User: The target is a WbuC family cupin fold metalloprotein from Sphingomonadales.

Target sequence: MPNLADLTPAFLDELSEAALRSDRRRMHYCIHADHSDPVQMMVNAVAPDSYIRPHRHSLDPKVEHLSALRGTFACFVFDDAGEVLSSKIFGEHGDAPFGITLPPEAWHTVVALDDGAILLEVKQGPFRPELAKEPADWSPEEGTAEGAALIERLRAGLPPLS

Starting minibinder: MSNEVYVEEGKEYRLELGEFGYIDVSVEKDGDDIVVDFLYVDPDGEVIADSADADETQLSNGAVVVKLTDEMSILVRYDEDKKAYKVMQLMH

Backbone model:
């Protein structure tokens, strides 16, 4: 018997718990079946201390949308030298937008601002992993003390929440 | 192709992963524990991981997360409505 696939609150709780136990402090579930799908869609549980290396998508330019399915996030956009050009809080916070759409040439990262935050990511397919992300040369590698320091500095630069 | 499959206790099922290959998986109950037996095979036919060496983590609700590679895990939990185990591919 066919069933509707769904993203239940219980599953999202499981995804968040699994993220906390992972080395990268994040974990995602792909809603799309494979990389050939014309719509790439996933939910990504991101712990507040998960450092996503600043990057852009200009090697295989695709429109990318990010919505906060749970909690709040901050998106940081950088210039070519690594200085913050702008930041935007999105999610369940006051009058903040629920989501943002990024041009492929923008150097960016996202930081989760709440425990249990879940990001909904939607992107044009097909997905080509070898071309998907261009890391910023000035940015630290994941899993380093320098990366952890960068995410703390970015968070400290935000206006107070609540 | 799908990132999930429902597995009846004691029967082997294949989760097709497209360009990542496939996982043959079976799930059994051993007392209060969920026992996951699997074989992950890449598209070239190479065995990448199996249940003999895998790291497992039990979540607070009894679901089990089994690490397959540095980038991939499966989550296994019992679904009362389906009377079967749901096996889902997760990425990290």
């Amino acid at each position: 018997m066919p069933n509707l696939a769904d993203l239940t609150p219980a599953f999202l709780d499981e995804l968040s718990e699994a993220a906390l136990r992972s080395d990268r402090r994040r974990m995602h579930y792909c809603i799309h079946a494979d990389h050939s799908d014309p719509v790439q869609m996933m939910v990504n549980a991101v712990a507040p201390d998960s450092y996503i290396r600043p990057h852009r998508h200009s090697l295989d330019p695709k429109v990318e949308h990010l919505s906060a399915l749970r909690g709040t996030f901050a998106c940081f956009v950088f210039d070519d030298a690594g200085e913050v050009l702008s930041s935007k809080i999105f999610g369940e916070h006051g009058d903040a937008p629920f989501g943002i759409t990024l041009p492929p040439e923008a150097w960016h990262t996202v930081v989760a601002l709440d425990d249990g935050a879940i990001l909904l990511e939607v992107k044009q397919g097909p997905f080509r992993p070898e071309l998907a992300k261009e890391p910023a040369d000035w940015s630290p590698e994941e899993g380093t003390a320098e990366g952890a320091a960068l995410i703390e500095r970015l968070r400290a630069g935000l206006p107070p929440l609540s | 192709m799908s990132n999930e499959v429902y597995v009846e206790e004691g029967k082997e099922y294949r989760l097709e992963l497209g360009e990542f290959g496939y996982i043959d998986v079976s799930v059994e109950k051993d007392g209060d524990d969920i026992v996951v037996d699997f074989l992950y095979v890449d598209p070239d036919g190479e065995v990448i991981a199996d249940s003999a060496d895998a790291d497992e983590t039990q979540l607070s609700n009894g679901a089990v997360v089994v690490k397959l590679t540095d980038e991939m895990s499966i989550l296994v939990r019992y679904d009362e409505d389906k009377k079967a185990y749901k096996v889902m591919q997760l990425m990290h």

Expert: All structures and binding outcomes here are computed, coming from a model's assessment of the interface rather than from measurement.

User: What do the binder mutations E4→Q, R77→K and Q89→R do in round one?

Expert: Predicted affinity rises, and this variant becomes the current lead. Binder K77 keeps the arginine's salt bridge to target E14 and also nestles against it, while binder L75 draws back from E14. Position 4 loses its hydrogen bond to target Y29, and position 89 stays peripheral. Lysine may fit better, but no single mutation can be credited.

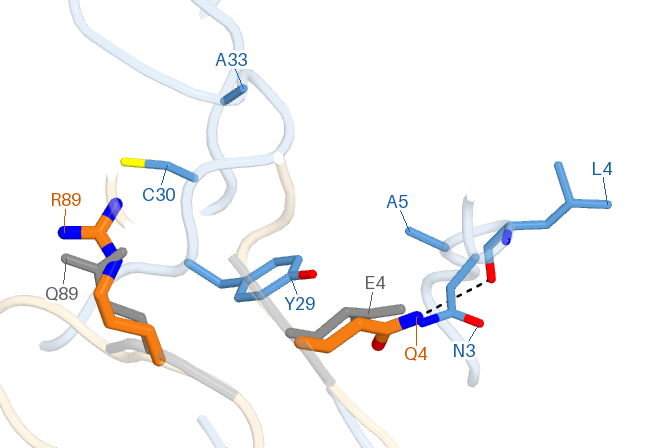
E4→Q and Q89→R near target N3, Y29 and C30, with old side chains gray, new ones orange and target residues blue. Here and below, any dashes link polar atoms that lie close in one sampled model; only those that persist from model to model count as bonds in the text.

User: How about F20→L, M88→Q and R89→L?

Expert: Computed binding goes down sharply, so the lead stands. Position 20 loses its contact with target H35. Binder M88 lies against target F11 and Y29, whereas glutamine keeps only F11, and position 89 still just grazes Y29. A polar amide may suit that aromatic patch poorly, though its effect isn't isolated.

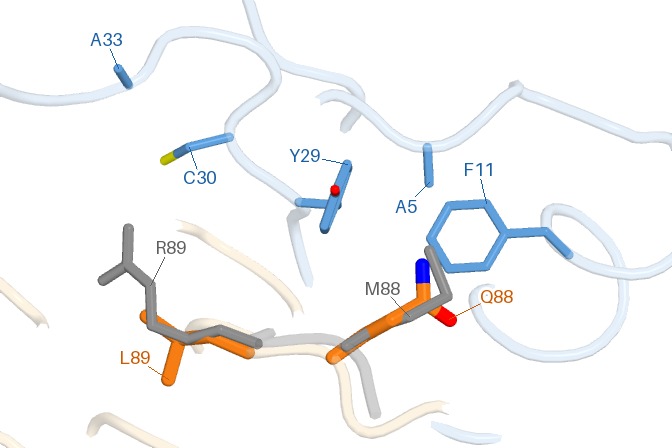
M88→Q and R89→L beside target F11 and Y29.

User: What happens with M1→S?

Expert: It is expected to enhance affinity, and it joins the current lead. Methionine rests against target A33 and D34, which serine only brushes. The contacts don't explain the gain.

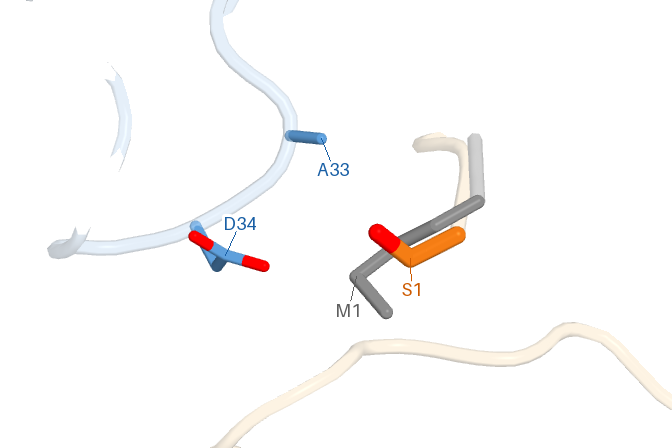
M1→S next to target A33 and D34.

User: And L75→D?

Expert: Predicted affinity falls steeply, and the mutation is dropped. Leucine only skims target E14, yet with aspartate the binder can't be placed reliably. A negative charge might repel E14 or disturb the binder's own strand.

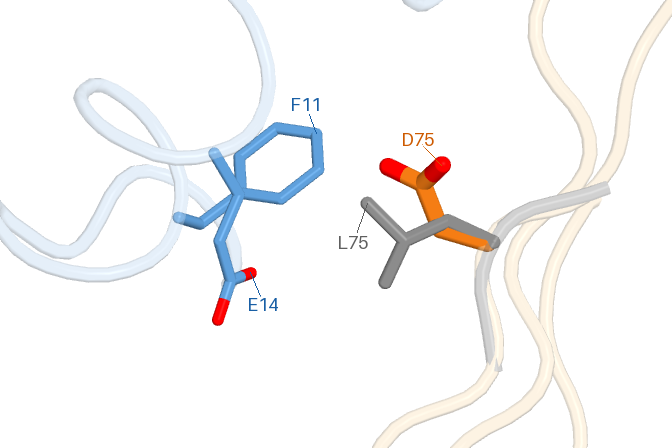
L75→D near target F11 and E14, with the variant overlaid on the earlier design's pose.

User: What comes of S2→G, Q58→R and H92→Q?

Expert: Computed binding is essentially level, so none is kept. Position 2 gains only a faint contact with target A33. Position 58 still hydrogen-bonds to target R21 through its backbone, which either residue can supply. Binder Q92 trades histidine's contact with target M27 for a hydrogen bond to S22 and contact with R24, perhaps an even exchange.

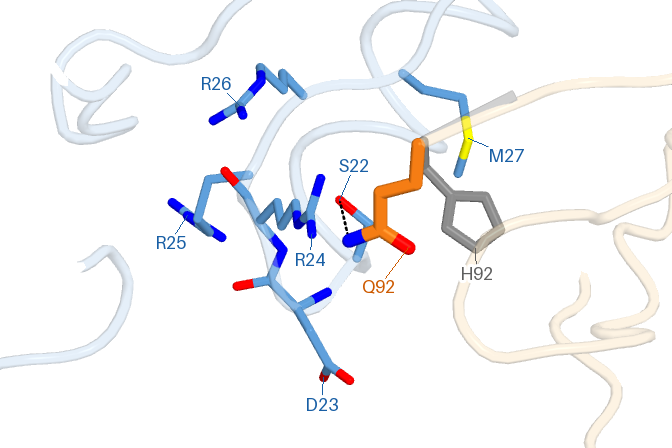
H92→Q among target S22, R24 and M27.

User: Round six combines E19→D, L90→Y and H92→I. How does it fare?

Expert: The set is expected to reduce affinity greatly and is discarded. In the lead, binder E19 hydrogen-bonds to target H35, and L90 sits among target F11, L15, M27 and Y29. The variant docks differently: D19 has no stable partner, Y90 meets target H28 and C30, and position 92 leaves M27 for H28 and K133. Tyrosine may be too bulky for leucine's hydrophobic site, or aspartate too short to hold H35 well.

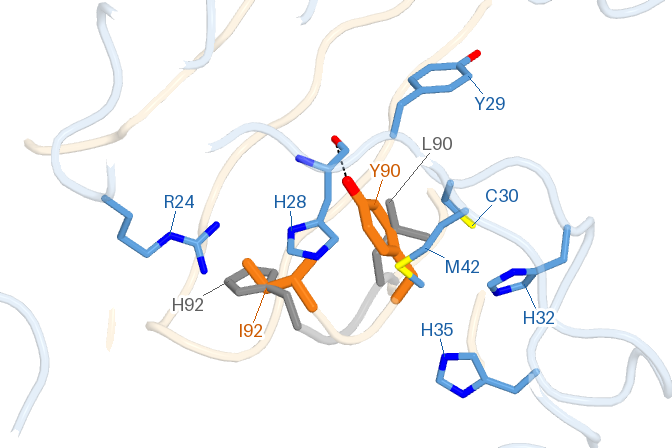
L90→Y and H92→I near target H28 and C30, with the old binder overlaid on the new pose.

User: What about L59→F?

Expert: Computed binding goes far down, so leucine stays. Both side chains lie against E14, E17 and R21 on the target's helix, but with phenylalanine, binder Q58 loses its hydrogen bond to R21 and binder S60 its bonds to E17. The larger ring probably wedges this stretch away from the helix.

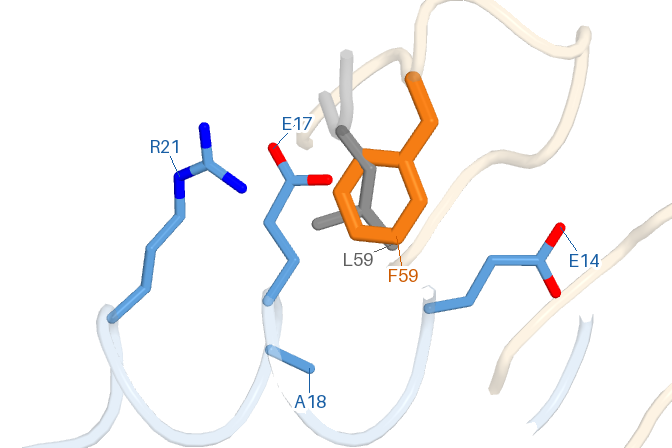
L59→F facing target E14, E17, A18 and R21.

User: And F20→Y?

Expert: Predicted affinity hardly moves, and the lead keeps phenylalanine. Tyrosine preserves the ring's contact with target H35 and adds a hydrogen bond to it, which may merely replace bonds to water.

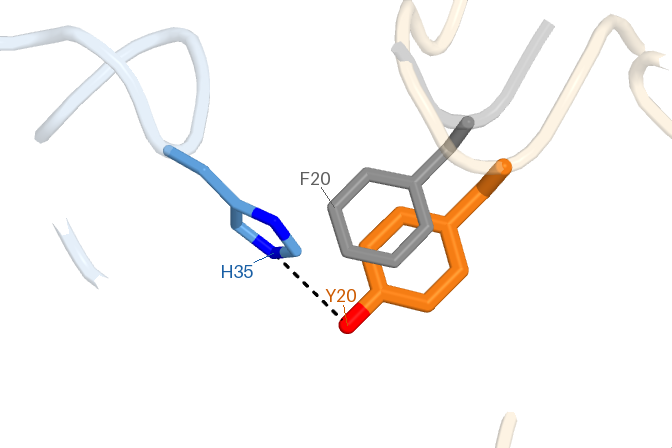
F20→Y beside target H35.

User: What follows from E19→K, L59→F and M91→R?

Expert: Predicted affinity falls heavily, and the lead is unchanged. There, binder E19 holds target H35, L59 meets the helix and M91 pairs with target H28. The variant has no trustworthy placement to compare. L59→F is damaging alone and could suffice, so the two new positive charges can't be judged.

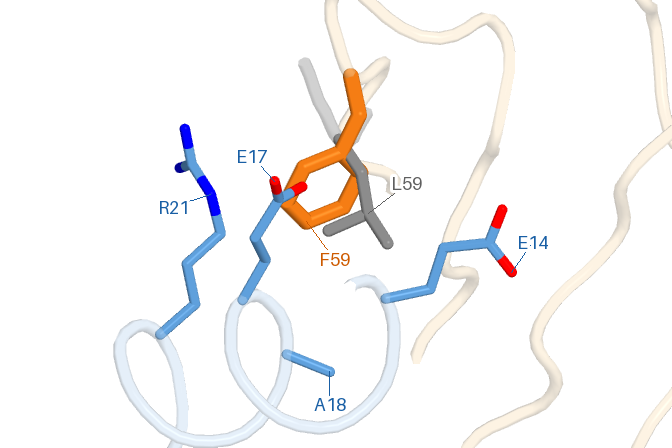
L59→F with target E14, E17, A18 and R21.

User: How does E19→K do with K67→I and R89→I?

Expert: This too is expected to reduce affinity greatly, and it is set aside. Position 19 loses target H35, and position 67 its salt bridge to target D23. The binder shifts to another arrangement, with K19 grazing target E130, I67 touching R24 and the I89 backbone bonding to H35. Losing those polar anchors is a plausible cause, though their shares are unknown.

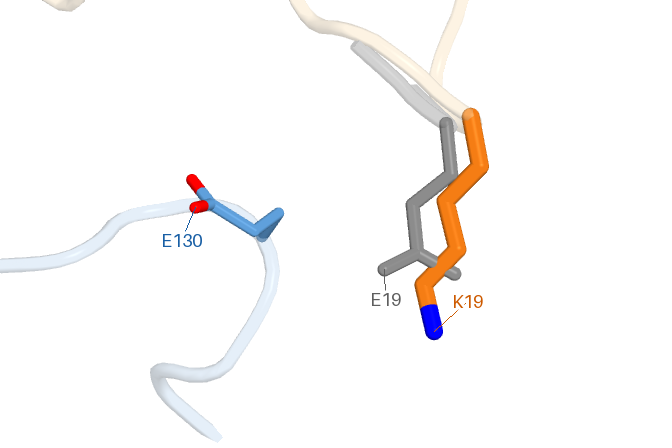
E19→K near target E130, with the old binder superimposed on the new pose.

User: What does M91→T do?

Expert: Computed binding goes down, so methionine remains. The backbone hydrogen bonds to target H28 survive, but methionine's snug contact with that residue is gone. Its long, flexible side chain seems to supply something the short, branched threonine can't.

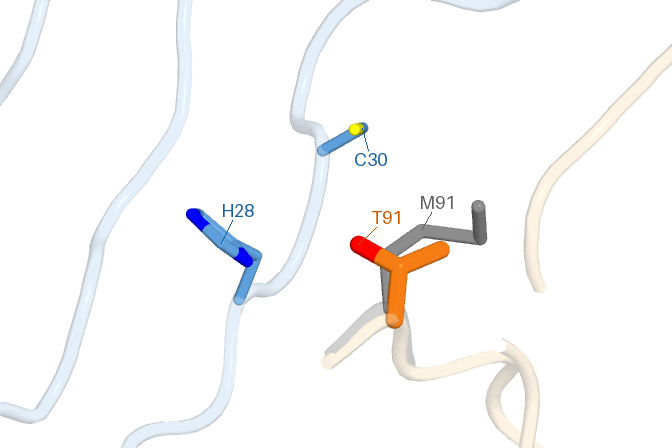
M91→T beside target H28 and C30.

User: And F20→M?

Expert: Predicted affinity holds about steady, and the mutation isn't adopted. Methionine gives up the ring's contact with target H35, suggesting that contact is dispensable. Its loss alone is therefore unlikely to explain round two.

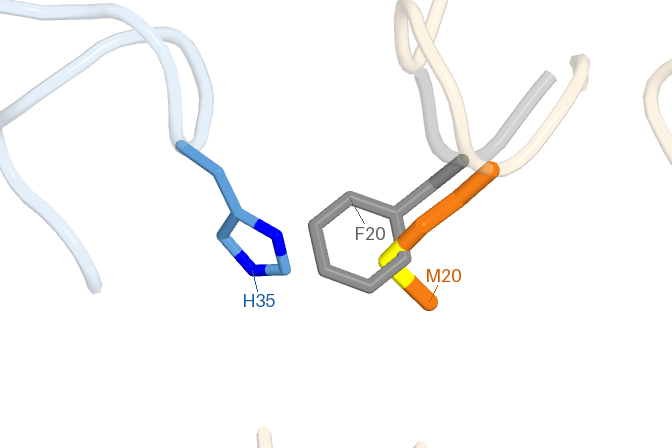
F20→M near target H35.

User: What about K86→R?

Expert: There is little change in computed binding, so lysine stays. Arginine swaps a salt bridge to target D6 for one to E14 and leans on F11. Meanwhile binder K77 loses its hold on E14, so gains and losses may cancel.

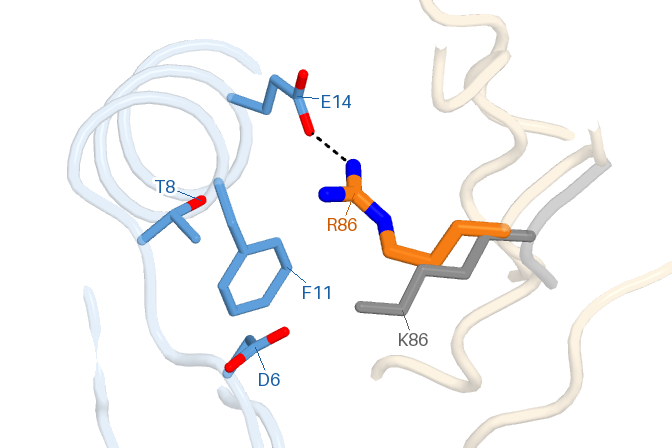
K86→R among target D6, F11 and E14.

User: How do E19→D, L59→D and K77→R fare together?

Expert: Predicted affinity falls a long way, and none carries forward. Binder D59 puts a negative charge beside target E14 and E17, where leucine was neutral. Binder Q58 and N61 also lose their hydrogen bonds to the helix. D19 retains a hydrogen bond to target H35 but loses the one to its backbone, while R77 maintains the bridge to E14. Repulsion at position 59 is a likely contributor, though it isn't tested alone.

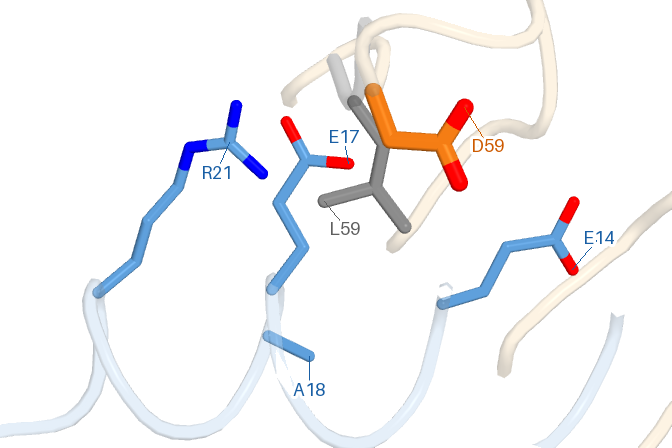
L59→D facing target E14, E17 and R21.

User: And L17→A?

Expert: Computed binding stays much the same, and the lead retains leucine. Neither residue makes lasting contact with the target, which fits that result.

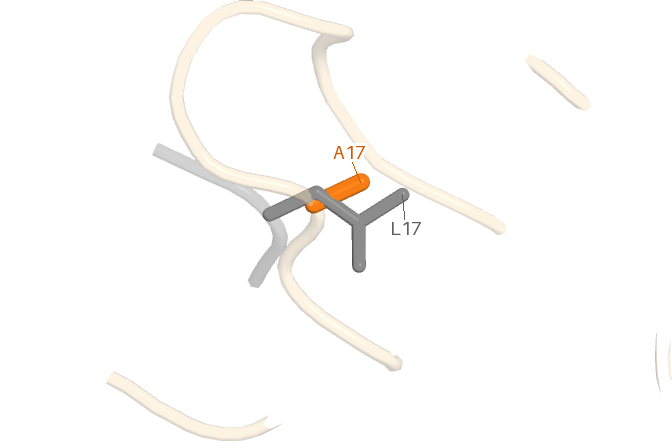
L17→A, with no target residue near enough to draw.

User: Which design comes out best overall?

Expert: The lead from round three, carrying M1→S, E4→Q, R77→K and Q89→R. Its predicted affinity is far above the starting design's, and its interface is modelled with confidence.

Final sequence: SSNQVYVEEGKEYRLELGEFGYIDVSVEKDGDDIVVDFLYVDPDGEVIADSADADETQLSNGAVVVKLTDEMSILVKYDEDKKAYKVMRLMH

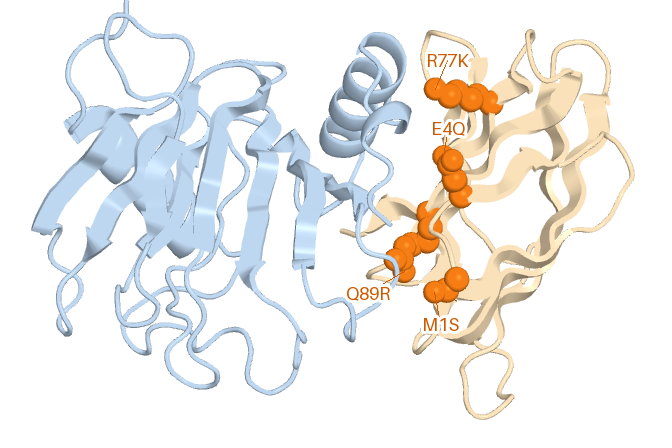
The whole final complex, with the target pale blue, the binder pale orange and side chains that differ from the start as orange spheres.

User: What does this target want from a binder?

Expert: Along the target's helix, the predictions favor leucine at binder position 59, compact enough for neighbors 58, 60 and 61 to hydrogen-bond to target R21, E17 and E14. The favored design also pairs binder K67, K77 and K86 with target D23, E14 and D6, respectively.

At target H28, they favor backbone pairing plus methionine's reach from position 91. They also appear to prefer nonpolar M88 and L90 against the target patch around F11 and Y29, and E19 against target H35, although that evidence comes from combined mutations. Serine is preferred to methionine at position 1, while position 20 accepts phenylalanine, tyrosine or methionine.

The predictions argue against phenylalanine at 59, aspartate at 75 and threonine at 91. Less certainly, they disfavor aspartate at 59, glutamine at 88, tyrosine at 90, and shortening E19 or reversing its charge.